# Mutating a nanobody against Vibrio HrsA

The target is the heat-responsive suppressor HrsA from Vibrio.

Target sequence: MLSKLFKGLIGGESLPIFNSTHVLMDDSSKTRDEALQFIANELFNRNYISNPDKFLEDLIARESTDSTGFKDGIATPHAKSKQVKNASIWVVRFSNPIPWETMDNSDVQTVIALSIPNKGSENVMKSLIAISRANMKAEFRDILKNAESDTVATEIDRVLGGVI

Starting nanobody, numbered sequentially along the chain: EVQLQASGGGLVQAGGSLRLSCAASRSLEGIFSTGWYRQAPGKQRELVASIRSSGKTDYPDSVKGRFAISRDNAENTVYLQMNSLKPEDTAVYYCNTRNIADEEFWGQGTQVTVSS

Folding the sequences together gives this model.
């Protein structure tokens, strides 16, 4: 446990793509772009991206090509961006339901978001596809929305076990 | 990886109808968008219909009101209903899908010929 946290804090080693500290609560966002801004700021503050405003622009641009809103309160915001220093996955839960273009007209309660580097991103792109397939299962969506962070981490590891 | 098979093309008189089918090797439910494109000789390939993962559809003005895209998730198939066909609709029609990672997969074309 301490070695995982220590590796992330010293910055001289590869930051983890996902662990239980990547399960966050956003108590203030009320719109999609505010939610995307929260994600960009968190990733910047944790050294996964180099410029939060530029990464936000990339997230918004990705949404405009085809919404990442799914169903049952889930979305998968992501961007392949030159701002990404390290690939990462985040689960963000919102206290306020977020309006988002979705297949069932639901507001988004939880996202699983990805930062994808421009180079060497094949495994991260496979991870995105694996996550989007897992979202087809109600059990997986319930874990993202409601489970304790260690349980979320175990489930994400299971879903990504053959991909990374 | 998604394999796509487009079918349903043929020869039809102006004013007639055809339904094109795009059968996918994997489920299209919720995570793919699908488009129909056409290419006439000497012209660039152009979009004629799309259906997003949300179910929203889009059409260029040249076919709006005449073409309708729909999705059957149980059969992993997307359809293009083409009505009131004109000789100008003569082209090879292609379907594609795009997954959430922006990877595109294209089917083989199917010829639609509209006689005057």
């Amino acid at each position: 446990m301490l070695s995982k946290l220590f590796k992330g804090l010293i910055g001289g080693e590869s930051l983890p793509i996902f662990n239980s500290t990547h399960v966050l609560m956003d108590d203030s966002s009320k719109t999609r772009d505010e939610a995307l801004q929260f994600i960009a700021n968190e990733l910047f503050n944790r050294n996964y991206i180099s410029n939060p405003d530029k990464f936000l622009e990339d997230l918004i641009a990705r949404e405009s090509t085809d919404s990442t809103g799914f169903k049952d309160g889930i979305a998968t915001p992501h961007a392949k961006s030159k701002q990404v220093k390290n690939a990462s996955i985040w689960v963000v839960r919102f206290s306020n339901p977020i309006p988002w273009e979705t297949m069932d007209n639901s507001d988004v309660q939880t996202v699983i978001a990805l930062s994808i580097p421009n180079k060497g991103s094949e495994n991260v792109m496979k991870s995105l596809i694996a996550i989007s397939r897992a979202n087809m299962k109600a059990e997986f969506r319930d874990i993202l929305k409601n489970a304790e962070s260690d349980t979320v981490a175990t489930e994400i590891d299971r879903v990504l076990g053959g991909v990374i | 990886e998604v394999q796509l098979q487009a079918s349903g093309g043929g020869l039809v008189q102006a004013g007639g109808s055809l339904r094109l089918s795009c059968a996918a090797s994997r489920s299209l439910e919720g995570i793919f968008s699908t488009g129909w494109y056409r290419q006439a000789p000497g012209k660039q390939r152009e979009l004629v219909a799309s259906i997003r993962s949300s179910g929203k559809t889009d059409y260029p003005d040249s076919v709006k009101g005449r073409f309708a895209i729909s999705r059957d998730n149980a059969e992993n198939t997307v359809y293009l209903q083409m009505n009131s066909l004109k000789p100008e609709d003569t082209a090879v029609y292609y379907c594609n899908t795009r997954n959430i990672a922006d990877e595109e997969f294209w089917g083989q074309g199917t010829q639609v010929t509209v006689s005057s």

All structures and binding outcomes here are computational predictions, and none has been measured.

## 1. R26T

R26T has essentially no predicted effect on affinity. In the binder's CDR1, R26 sits near another positive charge, R133 on a target helix. Threonine replaces that pairing with a hydrogen bond to R133. The chemistry looks more favorable, yet brings no clear benefit, so the starting design remains the reference.

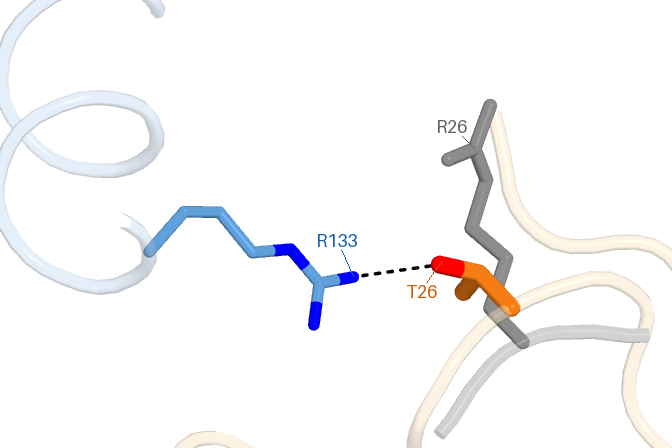
R26T beside target R133, with the old side chain in gray, the new one in orange and target residues in blue. Dashes in these pictures mark polar contacts in a single prediction; the description keeps to bonds found in a majority of the models.

## 2. R52E/R98Q

The predicted effect of R52E/R98Q is negative. In the reference, CDR2 residue R52 forms a salt bridge with target E101, while CDR3 residue R98 grazes target T65 and D66. The mutant cannot be placed on the target with confidence, so its contacts are unknown. Removing two positive charges and adding a negative one near acidic loops is a plausible cause. Neither mutation is kept.

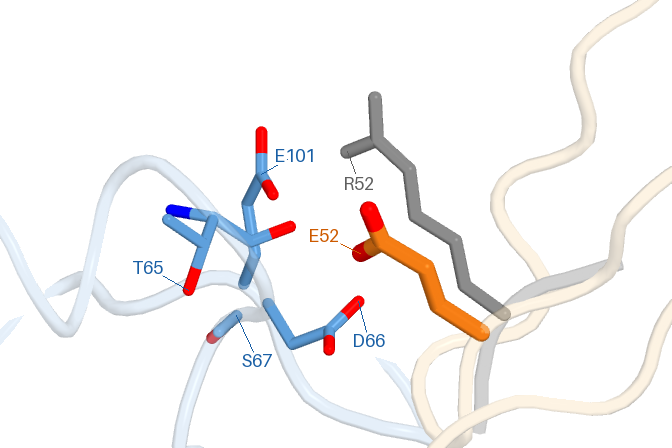
R52E with target T65, D66, S67 and E101.

## 3. S33R

S33R is expected to enhance affinity. The CDR1 serine hardly reaches target D66, whereas R33 hydrogen-bonds to it through the binder's backbone, and neighboring F32 now rests against it too. The gain may come from seating CDR1 more closely, with a positive charge suited to this acidic site. This design becomes the reference.

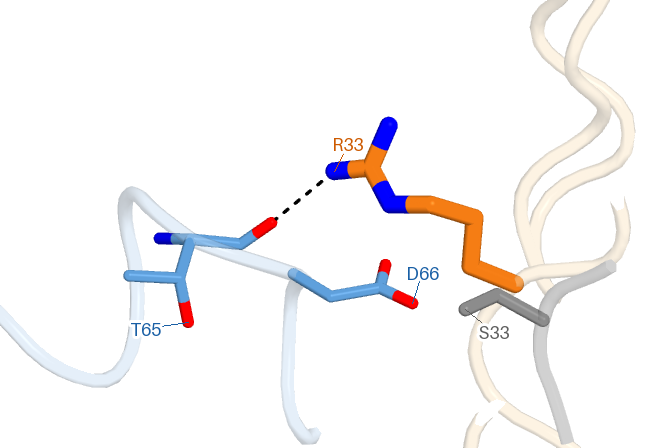
S33R near target T65 and D66.

## 4. G30L

With G30L, predicted affinity is about unchanged. The CDR1 glycine only skims target F70, M103 and S132. Leucine lies against S132, R133 and M136 on the target helix, and binder F32 gains contact with target M103. Extra nonpolar contact here is apparently not enough, and the reference keeps glycine.

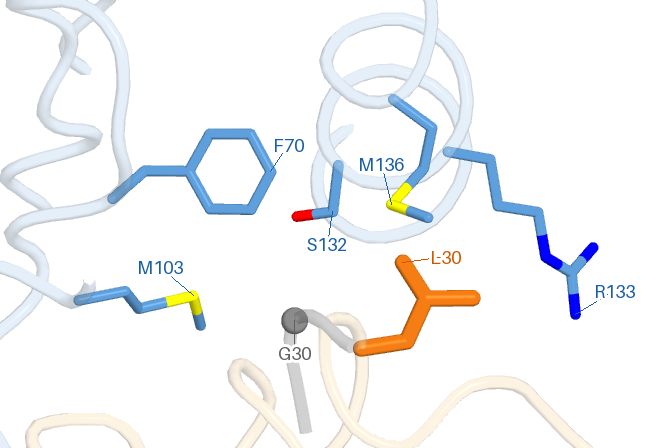
G30L among target F70, M103, S132, R133 and M136.

## 5. K56E

K56E is expected to reduce affinity. The CDR2 lysine has only marginal contact with target E101, but glutamate puts a like charge beside it. Binder E29 also loses contact with target M136, although R33 gains a salt bridge with target D66. Repulsion is the likely cost, showing that charge can matter even at a peripheral position. K56 stays.

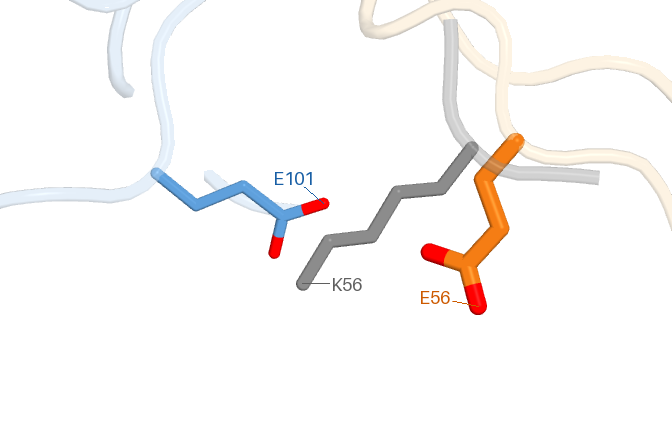
K56E next to target E101.

## 6. I100V

For I100V, the predicted effect is negative. In CDR3, I100 makes backbone hydrogen bonds to target R62 and H78, and its side chain fits against H78, on a strand, and L128, on a helix. Valine preserves both bonds and the L128 contact but loses the packing with H78. One carbon shorter, it probably underfills the site. Isoleucine is retained.

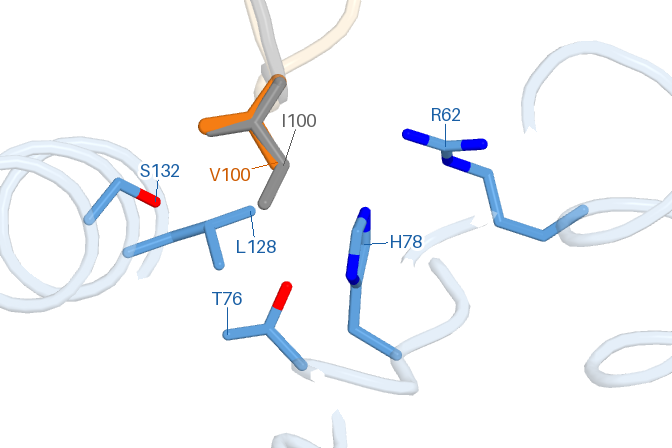
I100V with target R62, T76, H78, L128 and S132.

## 7. K56R/I100V

Together, K56R and I100V are expected to reduce affinity. R56 forms a salt bridge with target E101, which lysine hardly touches. V100 again lacks the H78 packing and now also loses the backbone bond to target R62, while binder S53 separates from target M103. Since I100V is unfavorable alone, the lesson is only that K56R does not rescue it. The reference is unchanged.

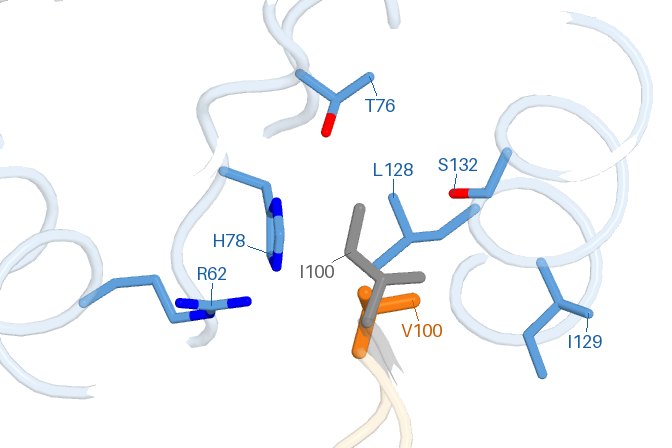
I100V with target R62, T76, H78, L128, I129 and S132.

## 8. S53F

S53F has a negative predicted effect. The CDR2 serine touches target M103, and phenylalanine extends this to F70 and M136, while binder A101 gains contact with target M125. However, binder S54 loses both its hydrogen bond and its packing with target E101. The bulky ring may reach a hydrophobic patch at the price of displacing its neighbor. The mutation is dropped.

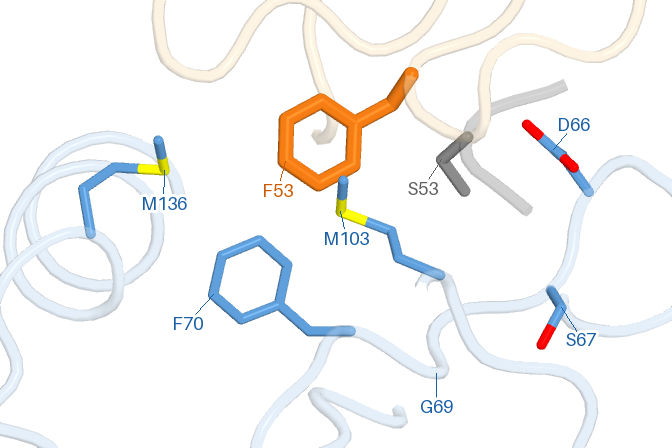
S53F among target D66, S67, G69, F70, M103 and M136.

## 9. F32Q/S54T

The predicted effect of F32Q/S54T is positive. In CDR1, F32 simply leans on target D66. Glutamine keeps that contact and adds hydrogen bonds to target R62 and the backbone of S67, which suggests that an amide suits this polar surface better than a ring. In CDR2, T54 gives up serine's hydrogen bond to target E101 but lies against both E101 and T102. Binder R33 also gains a salt bridge with target D66. The mutations cannot be credited separately, and both enter the reference.

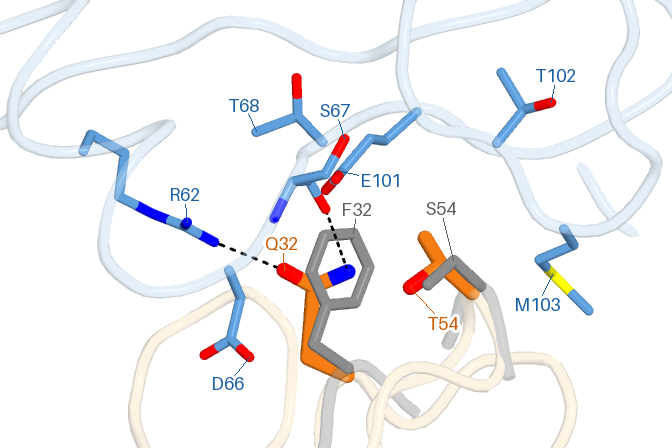
F32Q and S54T with target R62, D66, S67, T68, E101, T102 and M103.

## 10. R52S

R52S is expected to enhance affinity. In the current reference, R52 forms a salt bridge with target D66 and a hydrogen bond to the backbone of T65. Serine gives up both and only brushes D66, and binder R33 loses its own bond to the T65 backbone. In return, binder T54 gains a hydrogen bond to target E101 and contact with M103. Perhaps a small residue lets CDR2 settle closer while R33 supplies the charge for D66. S52 is carried forward.

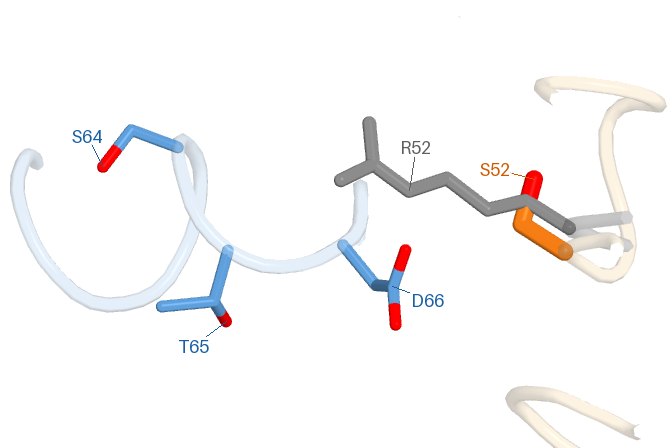
R52S beside target S64, T65 and D66.

## 11. S27A/T54I/A101F

S27A/T54I/A101F has a strongly negative predicted effect. In CDR1, A27 loses serine's faint contact with target M136. I54 still rests on target E101, T102 and M103, but has no hydroxyl to bond with E101. In CDR3, F101 expands alanine's contact with target I129 to include I116, M125 and L128. Meanwhile, binder S53 and K56 lose contact with target M103 and E101, respectively. The missing hydroxyl or the added bulk could be unseating CDR2. None of the three is kept.

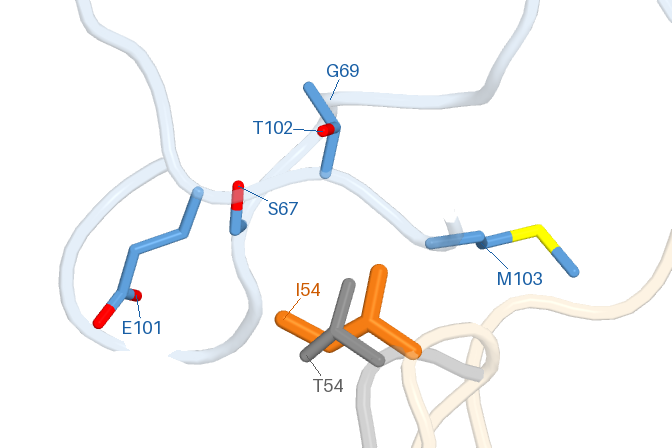
T54I with target S67, G69, E101, T102 and M103.

## 12. E29D/I100T/A101T

E29D/I100T/A101T is expected to reduce affinity sharply. In CDR1, D29 keeps the salt bridge with target K71 but touches M136 instead of M103. T100 trades packing with target H78 and L128 for contact with T68 and a backbone bond to R62. T101 moves from target I129 to L128 and S132, hydrogen-bonding to the latter.

The whole pose shifts. Binder D102 gains a salt bridge with target R62 and a hydrogen bond to H78, and binder E103 meets target I129. But binder Q32 loses its bond to R62, and T54 leaves target T102 and M103. The new polar contacts seem a poor substitute for the original fit, and the reference stands.

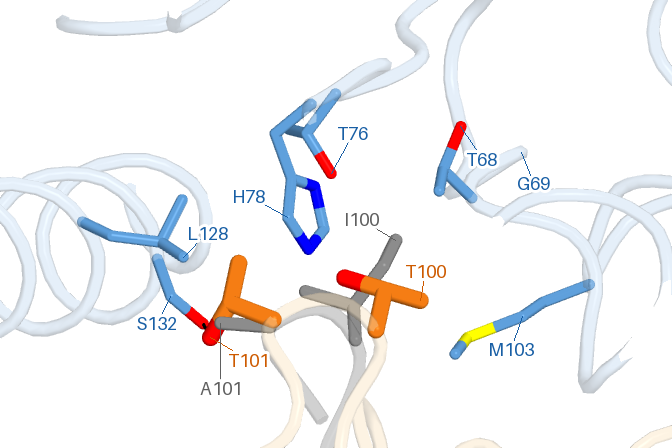
I100T and A101T, with the old binder laid onto the new pose, near target T68, G69, T76, H78, M103, L128 and S132.

## 13. R33I/S52H

For R33I/S52H, the predicted effect is strongly negative. I33 loses the salt bridge with target D66 and makes no stable contact. H52, larger than serine, presses against target D66 and S67 and bonds to the S67 backbone. Binder Q32 loses its bond to target R62, and T54 loses its E101 bond and M103 contact. Lost charge pairing and renewed crowding at position 52 may both contribute. Both mutations are discarded.

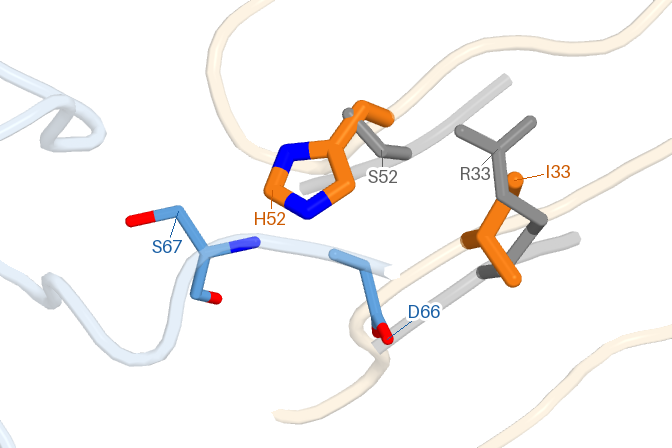
S52H and R33I beside target D66 and S67.

## 14. I100Y

I100Y is expected to reduce affinity. Tyrosine lies against target F70 instead of H78 and L128. Binder A101 picks up L128 and binder D102 forms a salt bridge with target R62, but binder R98 now sits near that same positive charge. Binder S53 and T54 both lose target M103. With valine seemingly too short and tyrosine too large, the site appears selective for shape. I100 stays.

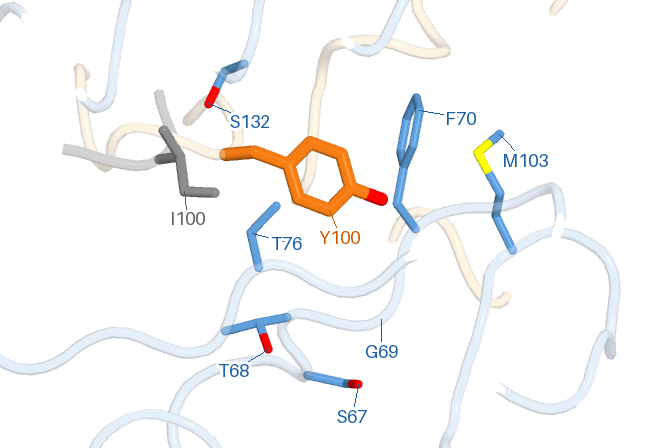
I100Y among target S67, T68, G69, F70, T76, M103 and S132.

## 15. G30E/I31F/S53N

G30E/I31F/S53N has a positive predicted effect. Where glycine only skims target S132 and M136, E30 lies along R133 and M136 and forms a salt bridge with R133. CDR1 position 31 makes no stable contact before or after, and N53 preserves serine's contact with target M103. The salt bridge is an appealing explanation, since leucine reaches the same helix without benefit, but no variant isolates G30E. All three join the reference.

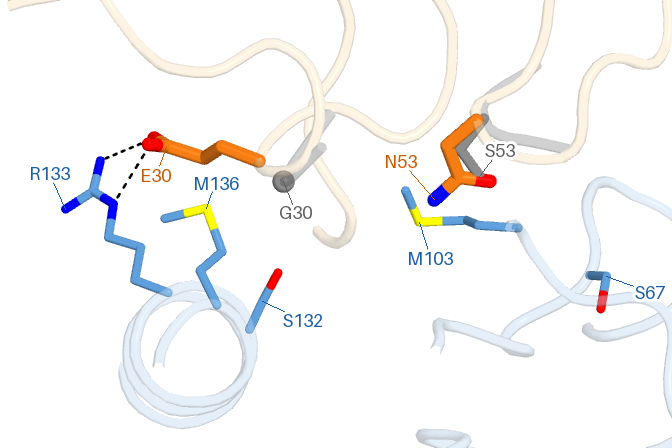
G30E and S53N with target S67, M103, S132, R133 and M136.

## 16. E104D

E104D leaves predicted affinity about the same. Neither acid makes a lasting target contact from this CDR3 position. Elsewhere, binder E30 loses contact with target M136 and R98 loses a salt bridge with target D66, without a clear cost. The reference retains E104.

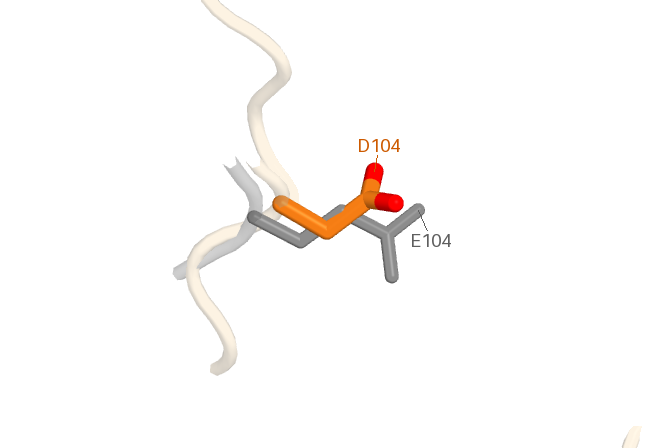
E104D, with no target residue close enough to be drawn.

## 17. E30Y/S52V

E30Y/S52V is expected to reduce affinity. Y30 still touches target R133 but loses the salt bridge and the M136 contact. V52, like serine, hardly meets target D66. Binder E29 gains packing with target K71, while T54 loses target M103 and R98 loses its salt bridge with D66. The result fits a preference for an acid at 30 or serine at 52, without distinguishing them. Neither mutation is adopted.

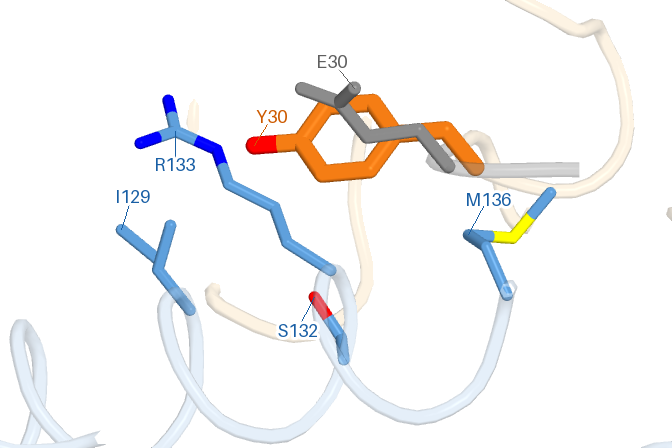
E30Y beside target I129, S132, R133 and M136.

## What HrsA wants from a binder

The best design comes from trial 15 and carries G30E/I31F/F32Q/S33R/R52S/S53N/S54T. It is expected to bind far more strongly than the starting nanobody, and its interface is modelled with confidence.

Final sequence: EVQLQASGGGLVQAGGSLRLSCAASRSLEEFQRTGWYRQAPGKQRELVASISNTGKTDYPDSVKGRFAISRDNAENTVYLQMNSLKPEDTAVYYCNTRNIADEEFWGQGTQVTVSS

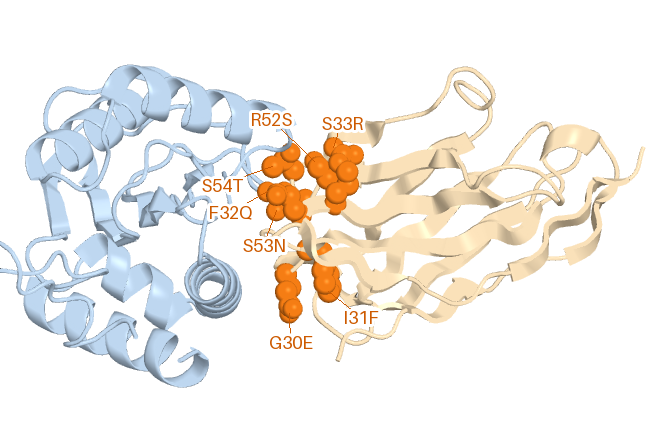
The final complex, with the target in pale blue, the binder in pale orange and side chains that differ from the start as orange spheres.

In CDR1, the predictions favor polar and charged side chains matched to the target. Binder R33 pairs with target D66, assisted by R98 from CDR3. Q32 bonds to target R62 and the S67 backbone, while acids at 29 and 30 pair with target K71 and R133. Of these choices, only R33 is supported by a single mutation.

In CDR2, they favor compact polar residues: serine at 52, serine or asparagine at 53 against target M103, and threonine at 54, bonding to target E101. Lysine is preferred to glutamate at 56. In CDR3, they favor isoleucine at 100 against target H78 and L128, with alanine retained at 101 against target I129.

The predictions argue against an acid beside target E101, a bulky ring at binder position 53, and valine or tyrosine at 100. More broadly, they disfavor gaining contacts at the cost of CDR2's hold on the target loop from E101 to M103.